Changing a minibinder against a putative lumazine-binding protein

The target is a putative lumazine-binding protein from Reichenbachiellaceae, or possibly one domain of it.

Target sequence: MKKLLLFILICTVPAISSAQSDEKETIMKVINQVFEAMRTRDSTLLKQCFTEAPNTFTAFINQEGESKLSIGDFSRFVNAVGQPKEQVWNEPIWNEKVEIDGNLASVWVDYAFYVDDQFSHCGVDAFHLIKRDDGWKIFHLVDTRRKTGCEVPDEFKP

Starting binder sequence: EELKLKDAPDGKVTVILRGPGFYSEFVVKRDENGEPVPEYDPSPEQLQIVLEYKEEIEAYMNR

A model of the two together, with the target as the first chain:
Amino acid sequence: MKKLLLFILICTVPAISSAQSDEKETIMKVINQVFEAMRTRDSTLLKQCFTEAPNTFTAFINQEGESKLSIGDFSRFVNAVGQPKEQVWNEPIWNEKVEIDGNLASVWVDYAFYVDDQFSHCGVDAFHLIKRDDGWKIFHLVDTRRKTGCEVPDEFKP
Amino acid sequence: EELKLKDAPDGKVTVILRGPGFYSEFVVKRDENGEPVPEYDPSPEQLQIVLEYKEEIEAYMNR
């Protein structure tokens, strides 16, 4: 009688899960560094999170009710973050979904945006990252924006 | 780069800026000081565009 091979499946699952969990934490550290850079107005830290020429977009419904896609200019994003201003930008994120296939990662988060503890808007941030010799870098970012239906967790409300 | 400005409801202005591989469309309102700001403020890139084209946007709003 052949012995049950259930033993082999159990041994492989924990190792794979642990390795992927560590990689997801590393990726989320890069994502959180974007928001740290925005909060501290550190354009050098911001650029380190990205490839040299990332693609950025905003998906929105315009005032005529048309589905539109803005195509961003990363240098403008960098310049705006680096402006010396007293306003504090805070972007809590939650419901993180991370998928990894080799050197590619996808991250989907809910976000809310606050200026000096005042609610501005919420939406989704959607990222793609590439793993390079110098770490994970964001090469693609899409956001959405809305003022309602945010469901911000109480722990992130000012 | 090519800037187009259009009327939007309630005295707001639609800003359209396009160039090679670039397209931005958003609405600008007045803040408490009468200064132009994006409707979804803060919006870092849109704030930078408003800074760059402030004179043109203000001239259009004040026509």

Every structure here is a computed model, and every statement about binding is a prediction drawn from it rather than a measurement.

The first step makes E1→H at the binder's N-terminus, and predicted affinity falls sharply. The glutamate forms a salt bridge with target R76, although it also lies near the like-charged target D73. With histidine, the model cannot place the binder reliably. Losing the negative charge may matter, but without a dependable structure the cause stays uncertain. The starting design remains the current lead.

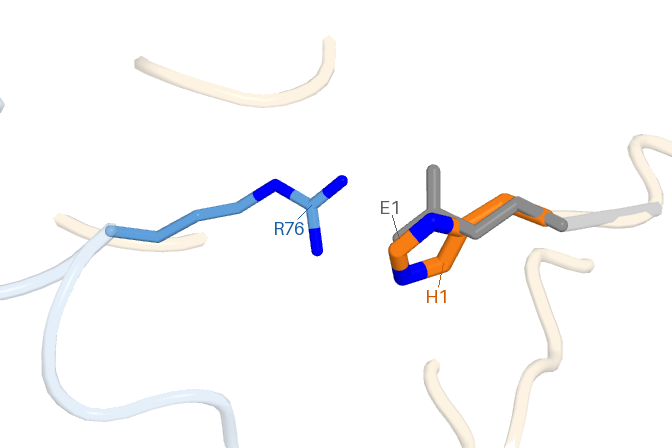
E1→H is shown beside target R76, with the old side chain gray, the new one orange and target residues blue. Dashes in these pictures mark polar contacts in a single prediction; the text goes by what most predictions agree on, which may be fewer bonds.

Y53→G, in the binder's helix, is predicted to be damaging. The tyrosine only grazes target R76, and glycine makes no consistent contact. So small a loss hardly explains the result. Glycine favors helices poorly and leaves a gap where a ring was, so the cost may lie within the binder's own fold.

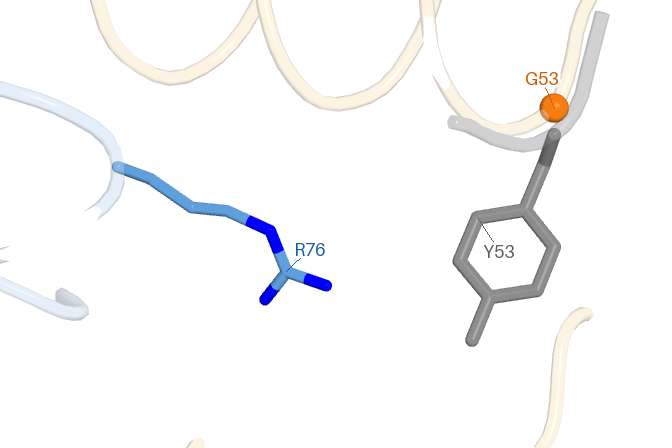
A close-up shows Y53→G with target R76.

With F22→T, in the binder's third strand, computed binding goes up. Phenylalanine lies against target G72 and D73, whereas threonine touches only D73. A small, neutral, polar side chain plausibly suits this charged patch better than an aromatic ring, and threonine's branched shape is well suited to a strand. This variant becomes the current lead.

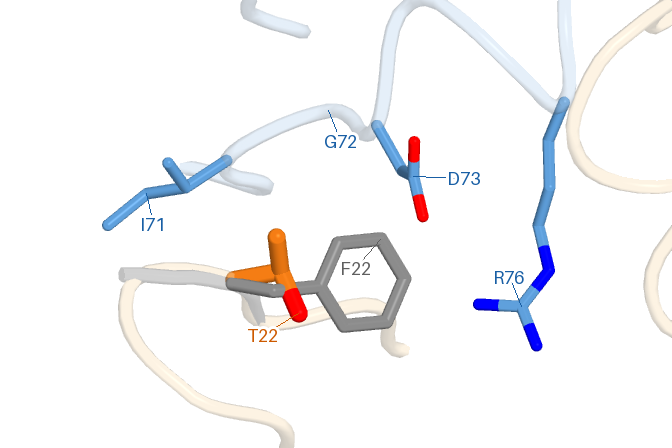
F22→T is shown with target I71, G72, D73 and R76.

The next step, T22→F + L47→M, is expected to hurt. The restored ring again covers target G72 and D73, while methionine in the binder's helix rests against target W89 as leucine does. Binder D41 also gains a backbone hydrogen bond with target R145. Undoing the earlier gain could account for the decline, which leaves methionine's own effect unknown.

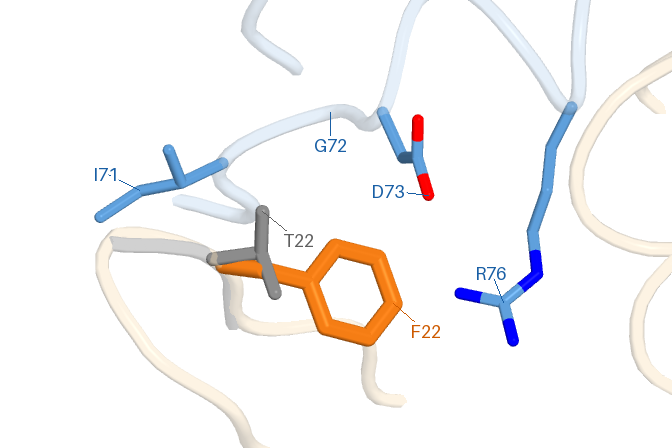
T22→F appears alongside target I71, G72, D73 and R76.

For T14→I + T22→F, predicted affinity falls. In the binder's second strand, isoleucine turns a glancing contact with target Q63 into closer packing, and phenylalanine returns to target G72 and D73. Both mutations add contact, yet the design ranks lower. The ring at position 22 is again the likelier cause, and isoleucine cannot be judged separately.

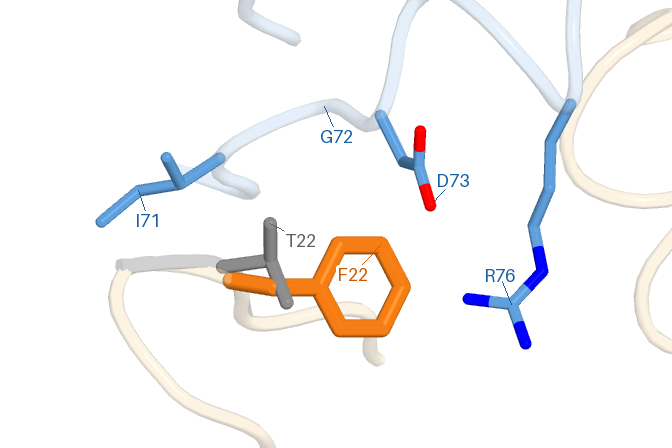
The view shows T22→F near target I71, G72, D73 and R76.

P44→Y + E45→K, at the start of the binder's helix, is predicted to be severely damaging. In the current lead, proline nestles against the target's aromatic F77 and W89. Glutamate lies along target G72, D73 and R76 and hydrogen-bonds to the D73 backbone. The variant has no trustworthy bound arrangement. Tyrosine may be too large for the proline's site, and lysine would bring positive charge toward R76, but their effects cannot be separated.

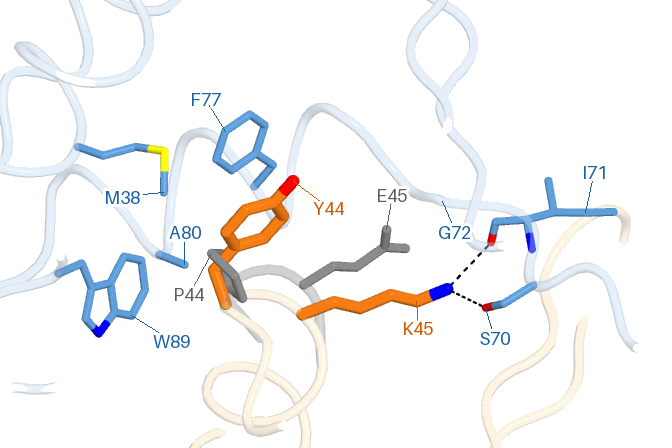
P44→Y + E45→K is shown with target M38, S70, I71, G72, F77, A80 and W89.

When P42→Q + L51→E is introduced, predicted affinity rises. The proline, in the loop before the binder's helix, contacts target W89, F113 and V115. Glutamine keeps the V115 contact and adds a backbone hydrogen bond with target S120. In the helix, a leucine that merely brushes target Q83 gives way to a glutamate that pairs with target K85.

Neighboring contacts shift too. Binder Y40 gains a backbone hydrogen bond with target S120, binder D41 forms a salt bridge with target R145, and binder P44 reaches target M38, while binder Q48 leaves target N79. Removing the proline may let the loop settle more favorably, though the new charge pair could also contribute. Both mutations enter the current lead.

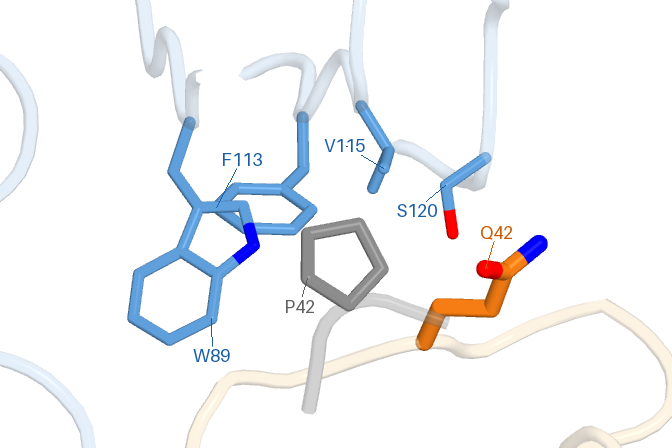
P42→Q is shown among target W89, F113, V115 and S120.

Computed binding goes down steeply with T22→F + S43→T. Phenylalanine resumes its contact with target G72 and D73. In the binder's loop, serine hydrogen-bonds to target R145, but threonine only skims target F113, H121 and R145. The hydrogen bonds from binder Y40 to target S120 and from binder Q46 to target R145 also disappear. Threonine retains a hydroxyl, so its extra methyl may disturb the local geometry.

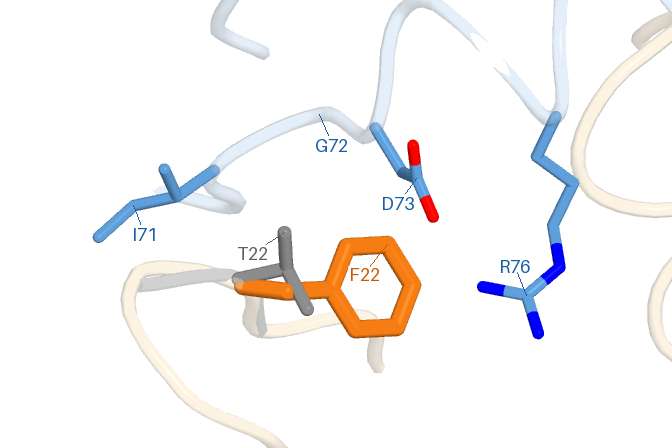
A close-up shows T22→F with target I71, G72, D73 and R76.

E25→Y + E45→R is expected to hurt badly. In the binder's third strand, E25 sits against target F60, hydrogen-bonds to target N62 and forms a salt bridge with target K68, despite the nearby target E64. Binder E45 lies beside target R76. With both acids replaced, the model finds no convincing placement. A lost charge pair and repulsion between arginines are both possible causes.

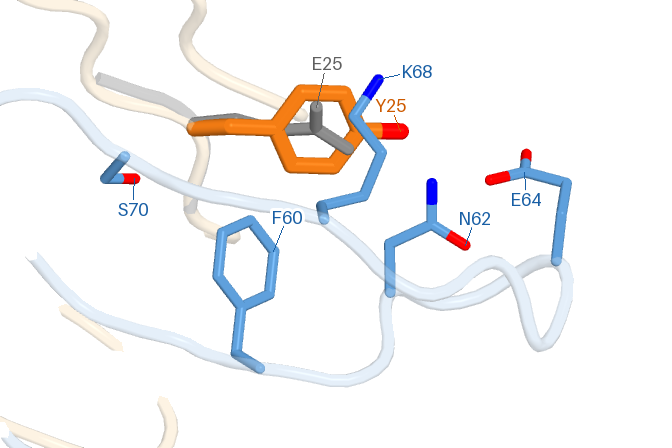
E25→Y, laid onto the earlier design's pose, is shown with target F60, N62, E64, K68 and S70.

T22→F on its own lowers predicted affinity. The ring regains target G72 alongside D73, and binder Y40 loses its backbone hydrogen bond with target S120. This confirms the predicted preference for threonine in the current lead. The decline is smaller than with T22→F + S43→T, which suggests that the threonine at position 43 carries a cost of its own.

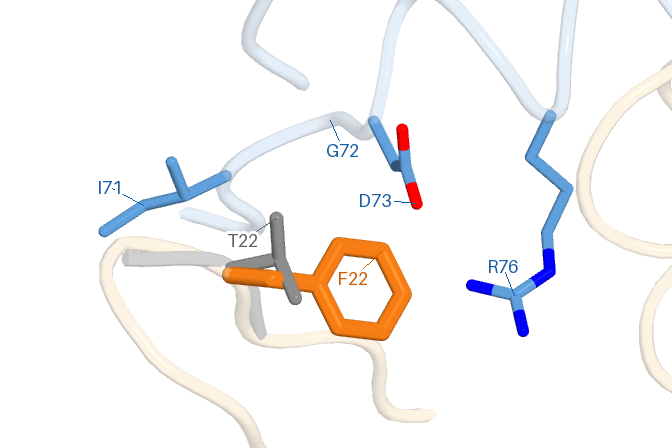
T22→F is drawn next to target I71, G72, D73 and R76.

Taken alone, E25→Y makes computed binding drop sharply. Tyrosine still meets target F60 and makes a backbone hydrogen bond with target S70, but the bond to target N62 and the salt bridge with target K68 are gone. Binder V27 also loses target Q63, and binder Y40 loses its bond to target S120. The carboxylate's polar partnerships appear to outweigh its proximity to target E64. This mutation could by itself explain the poor showing of E25→Y + E45→R.

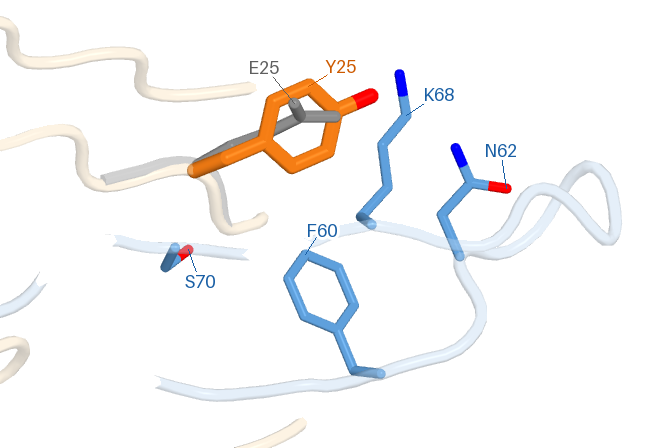
E25→Y is shown with target F60, N62, K68 and S70.

T22→W + D41→N is predicted to be highly damaging. Tryptophan spreads over target I71 and D73. Asparagine stays against target R145, with a backbone hydrogen bond in place of aspartate's salt bridge. Binder E25 also loses its bond to target N62 and moves away from target E64. A bulky ring may shift the strand while the neutral amide weakens the loop's hold, but neither mutation is isolated.

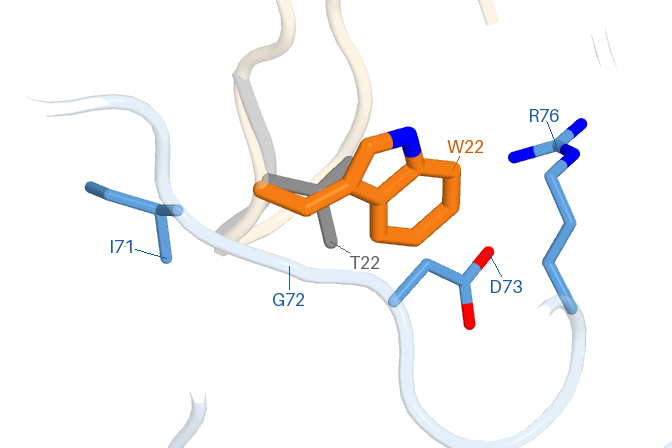
The close-up shows T22→W with target I71, G72, D73 and R76.

The step T14→I + Q46→N is predicted to be advantageous. Threonine has no stable target contact in the current lead, whereas isoleucine lies against target Q63. In the binder's helix, shortening glutamine to asparagine reduces a hydrogen bond with target R145 to a faint touch. Binder Y40 gains contact with target H121, and binder D41 packs less against target R145 but keeps its salt bridge. Isoleucine's added surface is a plausible benefit, although the gain belongs to the pair. Both are carried into the current lead.

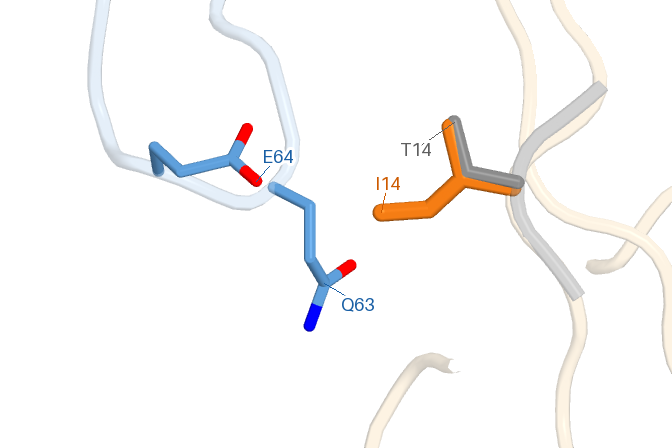
T14→I is shown beside target Q63 and E64.

With D41→S + E45→Y, predicted affinity falls. Serine offers target R145 a hydrogen bond instead of a salt bridge. Tyrosine preserves the glutamate's contacts with target G72, D73 and R76, including the backbone hydrogen bond, and extends to target F77. Elsewhere, binder Y23 loses target I71, and binder E1 moves away from target D73. The added aromatic contact seems not to repay the removal of negative charge near the target's arginines.

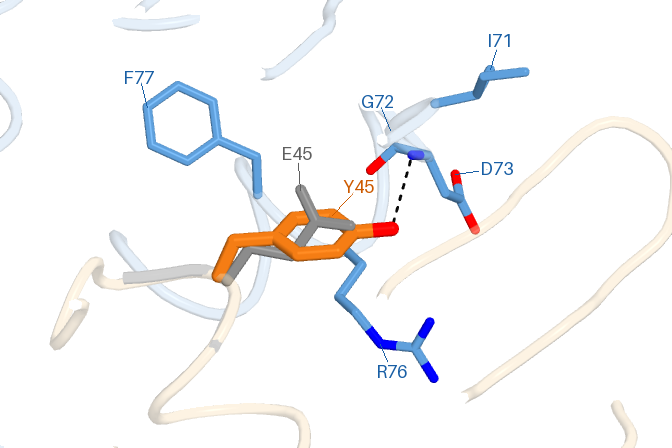
E45→Y is shown with target I71, G72, D73, R76 and F77.

T22→D + D41→A is expected to hurt. The new aspartate forms a salt bridge with target R76 but sits against the like-charged target D73. Alanine gives up the salt bridge with target R145 and only brushes that residue and target S120 and H121. Binder Y40 loses H121 as well. Every replacement of D41 accompanies a decline, which suggests its charge is useful, though each comes with a second mutation.

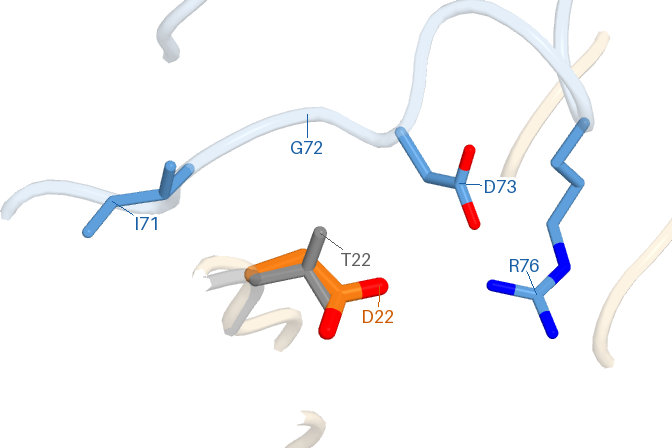
T22→D appears with target I71, G72, D73 and R76.

V27→A, in the binder's third strand, is predicted to be tolerated, with essentially no change. Valine is marginally in contact with target Q63, and alanine settles closer to it. Binder E39 gains a hydrogen bond to that same target residue, while binder Y23 loses packing against target K68. These shifts may offset one another, and the current lead keeps valine.

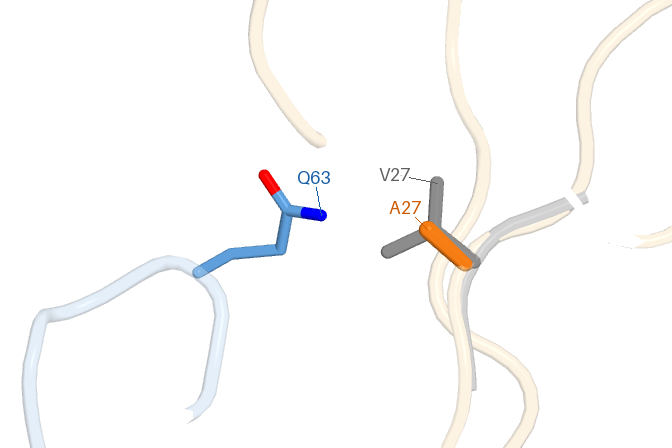
V27→A is shown next to target Q63.

Predicted affinity falls steeply for G21→F + E25→I. The glycine, in the loop before the binder's third strand, lightly touches target I71. Isoleucine cannot reproduce the glutamate's polar interactions with target N62 and K68, and the variant yields no reliable complex. Losing E25 may suffice as an explanation, though the loop could also depend on glycine's backbone freedom.

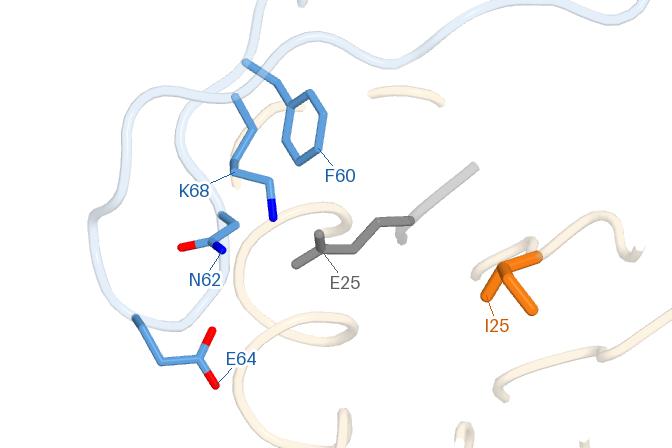
E25→I, laid onto the earlier design's pose, is shown with target F60, N62, E64 and K68.

L17→E, in the binder's second strand, is predicted to be very damaging. Leucine scarcely reaches target R76, and with glutamate the binder's position becomes uncertain. The contacts do not explain this. Leucine may support the binder's hydrophobic core, where a charge would be costly even with a target arginine nearby.

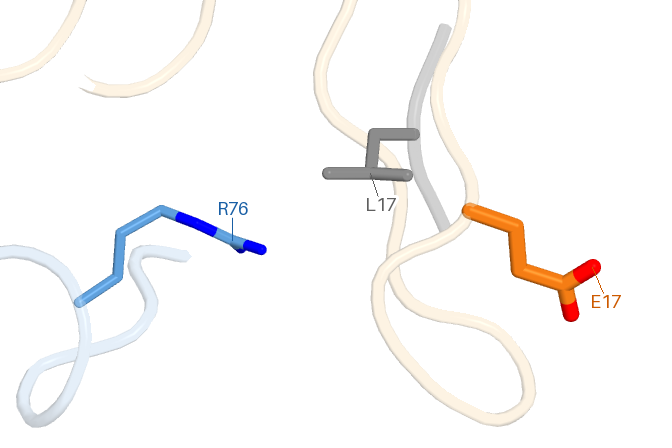
L17→E, laid onto the earlier design's pose, is shown with target R76.

Under G21→Y + E25→Y, computed binding goes far down. Rings replace both the loop glycine near target I71 and the glutamate that engages target F60, N62 and K68, and no dependable bound structure emerges. Since E25→Y is already strongly unfavorable alone, this step says little about position 21.

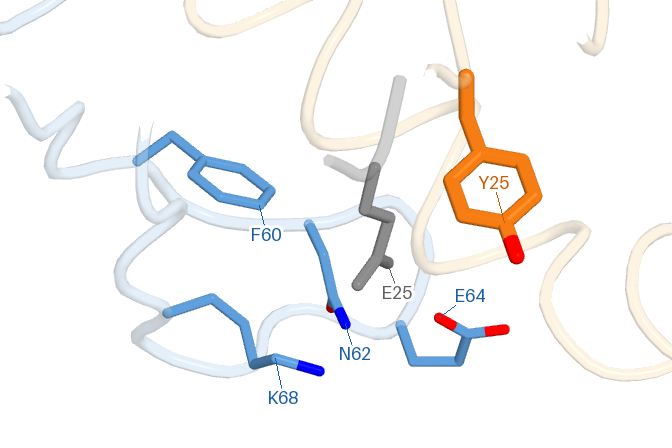
E25→Y, laid onto the earlier design's pose, is shown with target F60, N62, E64 and K68.

The best design overall carries T14→I + F22→T + P42→Q + Q46→N + L51→E. Its predicted binding is far better than that of the starting design, and its interface is modeled with confidence.

Final binder sequence: EELKLKDAPDGKVIVILRGPGTYSEFVVKRDENGEPVPEYDQSPENLQIVEEYKEEIEAYMNR

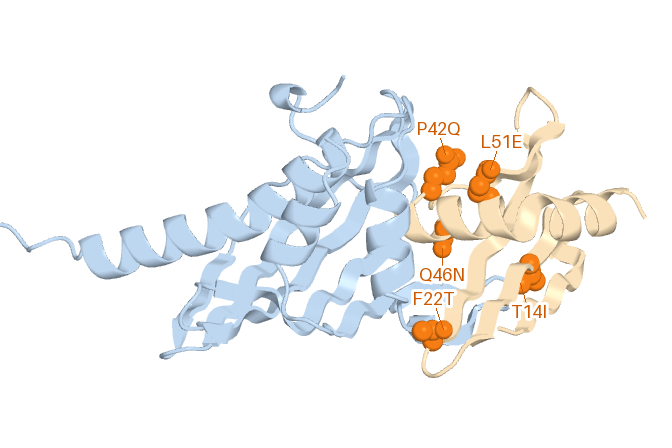
The whole final complex shows the target in pale blue and the binder in pale orange, with side chains that differ from the start as orange spheres.

For this target, the predictions favor acidic binder side chains facing its basic residues. The clearest case is binder E25, which engages target K68 and N62. Binder D41 pairs with target R145, and binder E1, E45 and E52 gather around target R76. Binder K6 supplies the opposite charge for target E64. The salt bridge from binder E51 to target K85 does not persist in the final model, so its value is less certain.

Along the binder's strands, the models favor a small, neutral threonine at position 22 beside target D73, and retain Y23, whose backbone hydrogen-bonds to that of target I71. Isoleucine at position 14, against target Q63, is favored together with asparagine at 46. In the binder's loop, Y40 lies across target H121 and R145 to K147, Y40 and Q42 make backbone hydrogen bonds with target S120, and the small S43 bonds to target R145. Hydrophobic contact centers on the compact binder P44, which meets target M38, F77, W89 and F113, with binder L47 also against W89.

The predictions argue against aromatic rings at binder position 22, against removing the acids at 1 and 25 and, less conclusively, against replacing D41, S43, P44 or E45. They also favor keeping binder L17 and Y53, which hardly touch the target but may support the fold. Added contact alone is a poor guide here, and the models tend to prefer side chains that match the local charge and space.